The target, a putative nucleic-acid-binding Zn-ribbon protein from the Rhizobium/Agrobacterium group: MSSAVELGQFIKITCQHCRVTHRYDPGDLIKVLGDVPFLNIQENFHCSKCGKRDYLSAGLETPCARERVGMTVRRLVEIRTVQRPVWKDVTL

The starting design, an 88-residue minibinder: SAAAILRFLAQIGDIWIYELYEKVLKKSKDKQFKQEAKKIIEAYVAAAMQASSQEERDEIKFRNWDPFLRIRRQLMRELRRQRRRQQQ

The two are predicted to dock like this:
């Protein structure tokens, strides 16, 4: 994925059933997934409309300056860390 | 050629079809399935080469997705059988 950052590419995830497409910045995906290969990347997603991942496909786009105007990109806002208590039984 | 097809799929940025085609070529041991899957994927590539825009290529996939999904499912079943034999 780091090469997509250098080339100004976006990752496109499409649900082939719902015809819904979202575009992601590869730098944001690195923060979430690590610097993983592009292959099988759609397995990390669910469709925003139907919730399934069976129909998801992945692609790359390299938009020129003109194409970027008005383009919608799904951006990472934050990664939340939740605290969860862990308990065990101890016999006195 | 398989290399030219993979180069074209990379050029148009189709990660999902690229991966499917590459896995069929490199990992399937079922000769009949491999030839059938190649025929279906290569037919898409031929149509995609004639398309004048990414929108047209996307429409081809939307209208013809079920064959690709079937190929992937059959490939995944074959690969699971291979893994079970290797776990002995």
């Amino acid at each position: 994925m780091s090469s997509a950052v250098e080339l100004g590419q976006f990752i496109k995830i499409t649900c082939q059933h719902c015809r819904v497409t979202h575009r992601y910045d590869p730098g944001d995906l690195i923060k979430v997934l690590g610097d993983v290969p592009f292959l099988n990347i759609q397995e990390n997603f669910h469709c925003s409309k139907c919730g399934k991942r069976d129909y998801l496909s992945a692609g790359l786009e390299t938009p020129c300056a003109r194409e970027r105007v008005g383009m919608t990109v799904r951006r990472l806002v934050e990664i939340r860390t939740v605290q969860r208590p862990v308990w065990k039984d101890v016999t006195l | 050629s398989a290399a030219a097809i993979l180069r074209f799929l990379a050029q148009i940025g189709d990660i999902w079809i690229y991966e499917l085609y590459e896995k069929v070529l490199k990992k399937s041991k079922d000769k009949q399935f491999k030839q059938e899957a190649k025929k279906i994927i290569e037919a898409y590539v031929a149509a995609a080469m004639q398309a004048s825009s990414q929108e047209e290529r996307d429409e081809i996939k939307f209208r013809n997705w079920d064959p690709f999904l079937r190929i992937r499912r059959q490939l995944m079943r074959e690969l699971r059988r291979q893994r079970r034999r290797q776990q002995q």

The site on the target includes a strand from L56 to L60, the loop leading into it (D54, Y55), a loop and helix spanning P37 to E43, and a patch around K12, Q16 and R19. The binder meets it mainly with its second and fourth helices. All structures and outcomes here are computed, so experiments might tell a different story.

## Positions 15, 60 and 69

What happens when the binder takes I to M at position 15, I to L at position 60 and L to N at position 69? I15 lies against target F38 and A58 to L60, I60 has no lasting contact, and L69 rests on target Y55.

Predicted binding is much weaker, and the variant cannot be placed reliably. Any of the three mutations could be responsible.

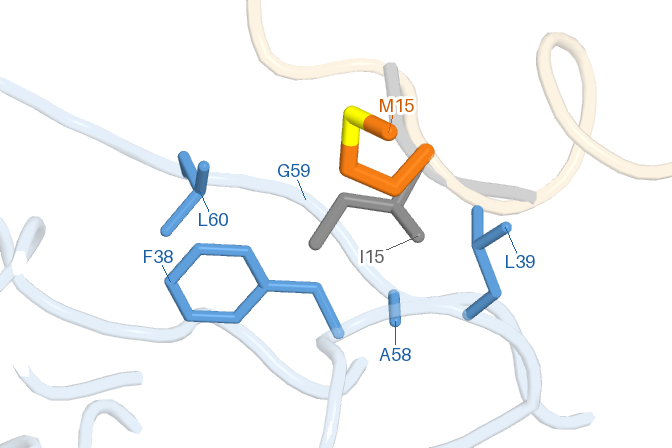
I to M at position 15, overlaid on the earlier pose, with the old side chain gray, the new one orange and target residues, including F38 and L60, blue. Each close-up shows one of several predicted models, with close polar atoms joined by dashes; a bond that most other predictions lack is treated as absent in the text.

## Position 69

What does L to N at position 69 do alone? This replaces the fourth-helix leucine that touches target Y55.

The variant scores far below the parent sequence, with no dependable pose. Asparagine is polar and a poor helix former, so it may cost both packing and helix stability.

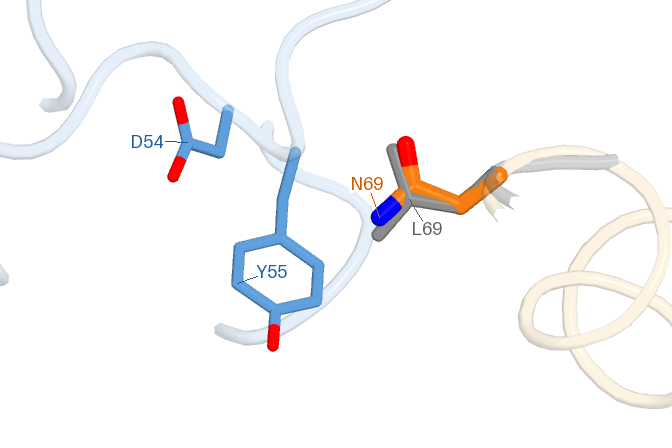
L to N at position 69, overlaid on the earlier pose beside target D54 and Y55.

## Position 15

How does I to Q at position 15 fare? Besides packing against target F38 and the strand, this second-helix isoleucine shares a backbone hydrogen bond with target A58.

The modelled interface improves greatly, and this becomes the parent sequence. Q15 keeps only target F38 and L60, but binder W16 gains packing with target L39 and A58, and binder E19 shifts toward target P37. A flexible side chain without isoleucine's branch near the backbone may let its neighbors settle better.

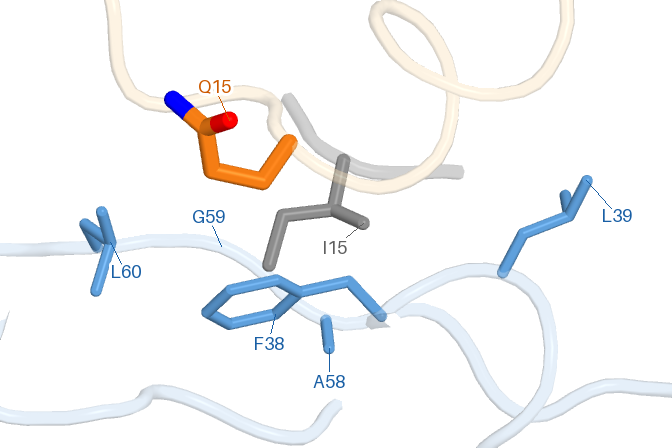
I to Q at position 15, with target F38, L39 and A58 to L60.

## Positions 29, 69 and 74

What about K to R at position 29, L to N at position 69 and Q to E at position 74? Of the old residues, only L69 steadily touches the target, at D54 and Y55.

The combination is computed to be unfavorable. N69 keeps target D54 but loses Y55, and the salt bridges from binder D58 and R72 to target K12 and E43 disappear. Given its earlier effect alone, the asparagine is the likeliest cause.

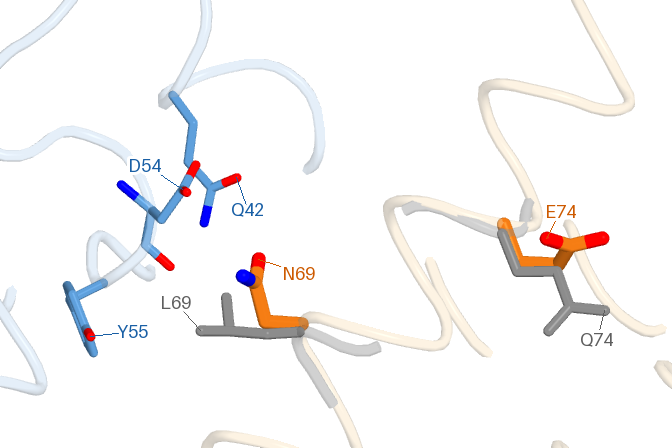
L to N at position 69 and Q to E at position 74, with target Q42, D54 and Y55.

## Position 19

What follows from E to Y at position 19? The glutamate sits against target P37 and F38 and hydrogen-bonds to the backbone of F38 and L39.

The modelled interface deteriorates sharply, leaving the pose uncertain. A carboxylate suits exposed backbone NH groups, and a bulky ring probably cannot reproduce that fit to the loop.

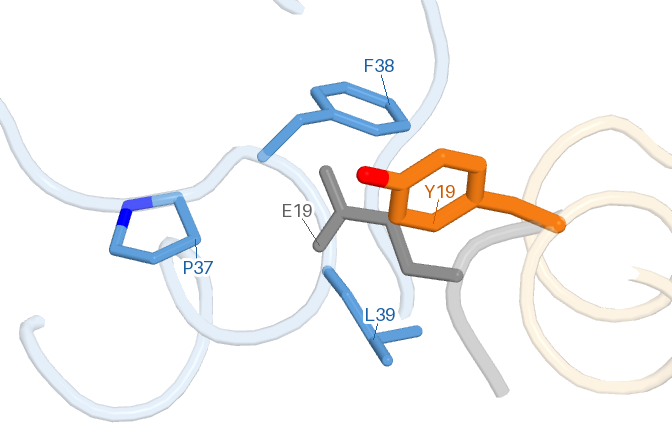
E to Y at position 19, with target P37, F38 and L39.

## Positions 14, 17 and 61

How does the binder respond to D to N at position 14, I to M at position 17 and K to M at position 61? D14 grazes target A58, I17 has no regular partner there, and K61 leans on target Q16.

Predicted binding is stronger, and all three mutations join the parent sequence. N14 still grazes target A58, M17 stays off the interface, and M61 just brushes target Q16 and S57. Binder F62 and W65 gain hydrogen bonds to target Q16 and D54, respectively, while binder L69 leaves target Y55. Removing charges at the rim may ease a close approach, though no mutation can be credited individually.

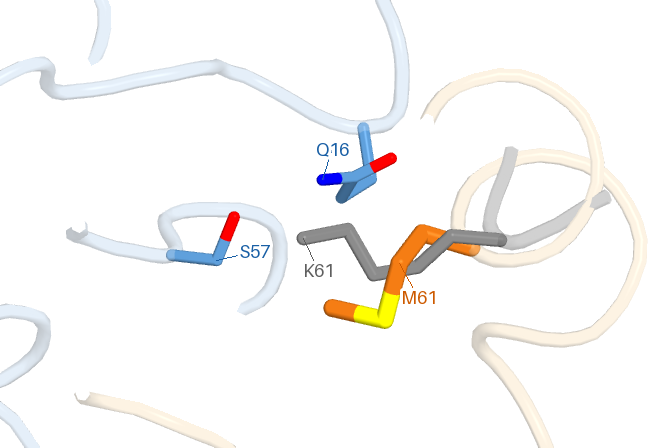
K to M at position 61, with target Q16 and S57.

## Positions 58, 69 and 72

What comes of D to E at position 58, L to M at position 69 and R to E at position 72? D58 pairs with target K12, and L69 touches target D54. R72 hydrogen-bonds to target L39 and Q42 and forms a salt bridge with E43.

This variant scores far below the parent sequence and has no trustworthy pose. The charge reversal at 72 is a plausible cause, since it would put an acid beside target E43, but the other mutations may contribute.

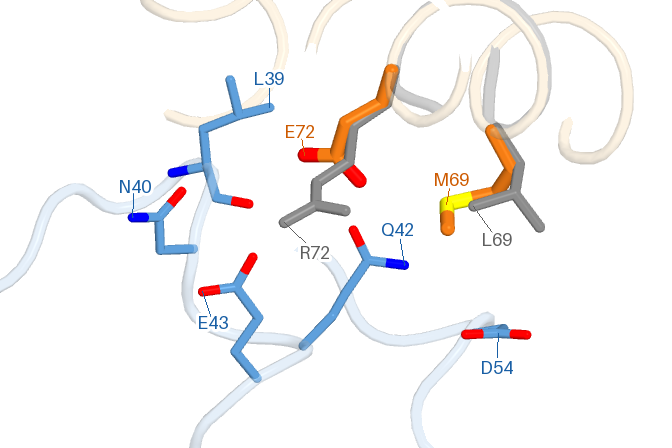
R to E at position 72 and L to M at position 69, overlaid on the earlier pose near target L39, Q42, E43 and D54.

## Positions 14, 39 and 61

Where do N to D at position 14, K to R at position 39 and M to E at position 61 lead? N14 and M61 only skim the target, and binder K39 makes no sustained contact.

Predicted binding is far weaker, with no clear placement. Two new acids at the rim could be costly to pull out of water, although such light contacts cannot establish a cause.

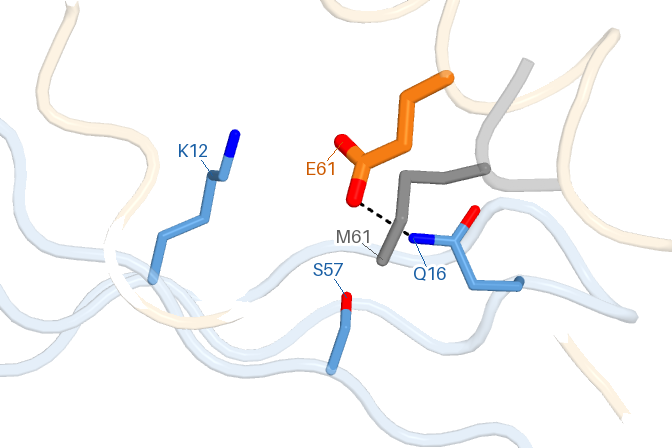
M to E at position 61, with target K12, Q16 and S57.

## Positions 13, 20 and 59

What is the effect of G to D at position 13, L to F at position 20 and E to D at position 59? G13, in a loop, shares a backbone hydrogen bond with target L60. L20 touches target L39, and E59 pairs with target R19.

The set is computed to be highly unfavorable, and no reliable complex emerges. The loop may need glycine's flexibility, phenylalanine may crowd target L39, or aspartate may fall short of target R19.

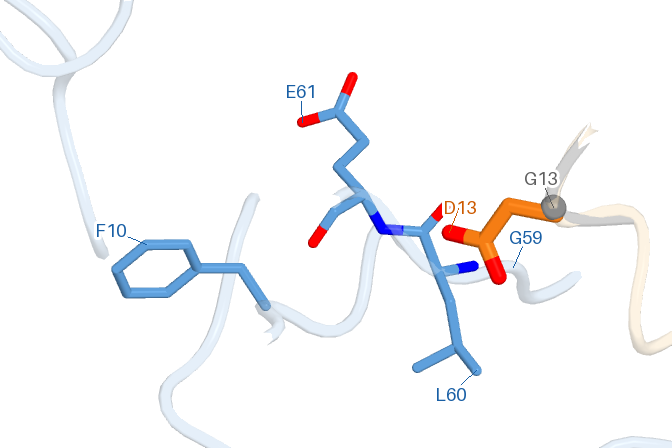
G to D at position 13, overlaid on the earlier pose near target F10 and G59 to E61.

## Positions 38, 69 and 71

How do K to A at position 38, L to N at position 69 and I to V at position 71 play out? L69 rests on target D54, while the other two lack steady contacts.

The modelled interface deteriorates severely, and the pose is unresolved. This fits the other variants carrying N69, though the accompanying mutations could also matter.

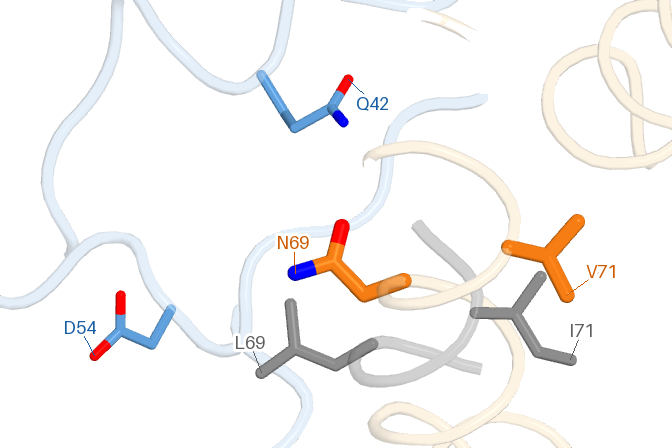
L to N at position 69 and I to V at position 71, with target Q42 and D54.

## Position 16

What does W to S at position 16 change? The tryptophan lies across target L39, S57 and A58, hydrogen-bonds to Q42 and pairs its backbone with that of A58.

Predicted binding drops to a much weaker level. S16 keeps target S57 and the backbone pairing, even adding a hydrogen bond to A58, but loses the packing on L39 and A58 and the bond to Q42. New polar contacts apparently cannot replace the surface that the large ring covers.

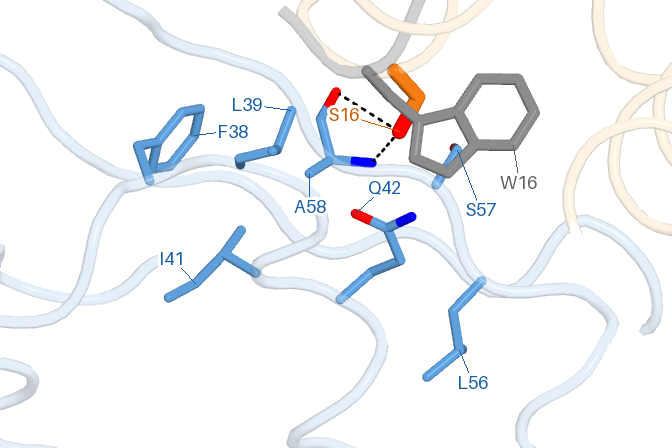
W to S at position 16, with target L39, Q42, S57 and A58.

## Proline at position 69

And L to P at position 69, where the leucine contacts target D54?

The variant scores far below the parent sequence. P69 touches target D54 and Y55, but the binder adopts a different pose. Proline lacks the backbone NH a helix relies on, so it probably distorts the fourth helix.

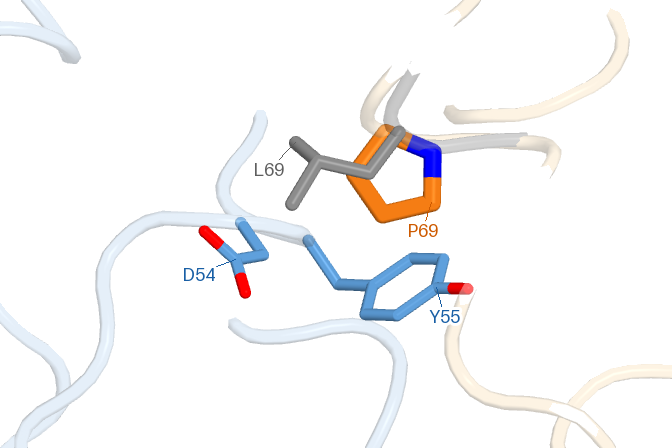
L to P at position 69, with the old binder overlaid on the new pose near target D54 and Y55.

## Position 72

How does R to L at position 72 turn out? The arginine reaches target L39, Q42 and E43.

The mutation is computed to be strongly unfavorable, with no convincing pose. Leucine suits a helix, but its side chain offers neither hydrogen bonds nor charge, which suggests that arginine's polar tip is what matters.

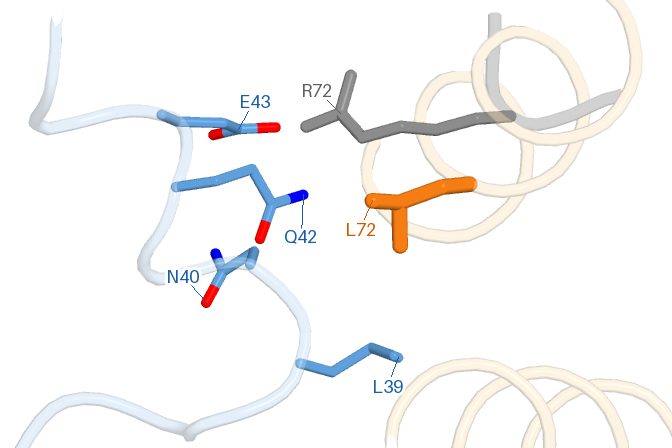
R to L at position 72, with target L39, N40, Q42 and E43.

## Positions 11, 26 and 29

What do Q to A at position 11, K to E at position 26 and K to R at position 29 bring? None of the old residues consistently touches the target.

Predicted binding is essentially unchanged, and the parent sequence stays. The new residues also remain off the interface, which likely explains the tolerance.

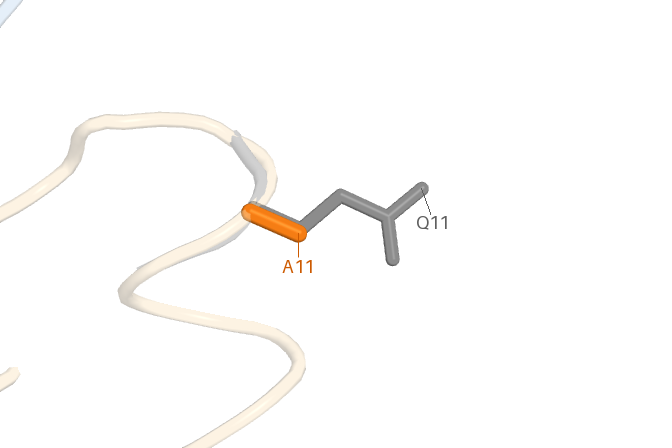
Q to A at position 11, with no target residue near enough to draw.

## Positions 14, 16 and 19

What happens with N to Y at position 14, W to Y at position 16 and E to V at position 19? N14 brushes target A58, W16 spans from target L39 to the strand, and E19 holds the target loop at P37 to L39.

The modelled interface deteriorates greatly, and the binder's placement is doubtful. Valine cannot make glutamate's side-chain hydrogen bonds, and tyrosine covers less than tryptophan. Both explanations fit the earlier single mutations, but neither is isolated here.

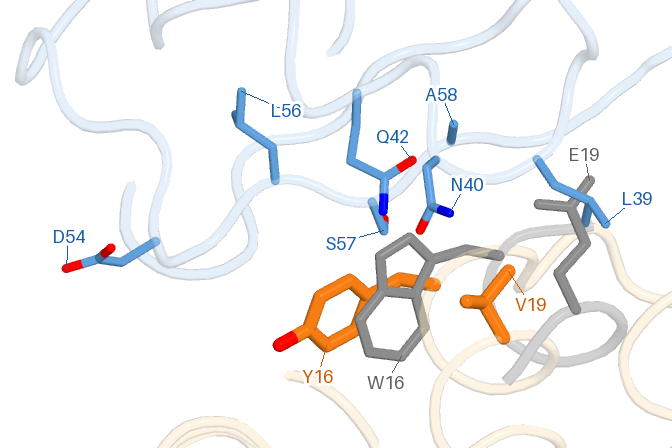
W to Y at position 16 and E to V at position 19, with target L39, N40, Q42 and L56 to A58.

## Lysine at position 15

What does Q to K at position 15 do? The glutamine lies against target F38 and L60.

The variant scores about level with the parent sequence, which is kept. K15 holds both contacts and adds target G59. Lysine and glutamine each have a flexible stem of methylene groups, which may matter more here than the tip's charge.

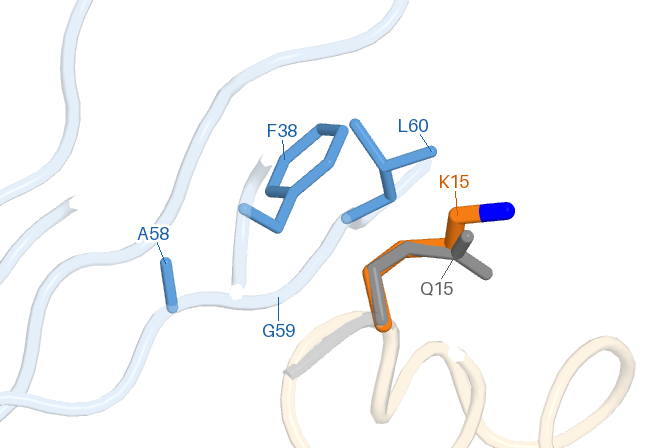
Q to K at position 15, with target F38 and A58 to L60.

## What this target wants

The best design overall: SAAAILRFLAQIGNQWMYELYEKVLKKSKDKQFKQEAKKIIEAYVAAAMQASSQEERDEIMFRNWDPFLRIRRQLMRELRRQRRRQQQ

It carries I to Q at position 15, D to N at position 14, I to M at position 17 and K to M at position 61. Its interface is modelled with confidence, and predicted binding is far stronger than at the start.

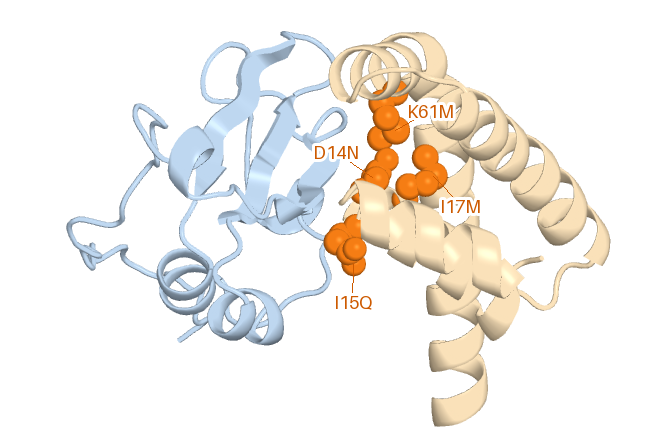
The final complex, with the target pale blue, the binder pale orange and side chains that differ from the start as orange spheres.

Around the binder's second helix, the predictions favor backbone hydrogen bonds from G13 and W16 to the target strand, with tryptophan's broad ring covering target L39 and A58. They prefer a flexible glutamine or lysine at 15 against target F38, and glutamate at 19 to engage the backbone of the target loop.

On the fourth helix, they favor arginine at 72 facing target Q42 and E43, and a helix-friendly leucine at 69. Binder F62 and W65 supply aromatic packing, while D58 and E59 pair with target K12 and R19, though none of these is tested alone. Neutral residues at 14 and 61 appear preferable, on evidence from combined mutations only.

The predictions argue against asparagine or proline at 69, a small side chain at 16, and giving up the charged, hydrogen-bonding side chains at 19 and 72.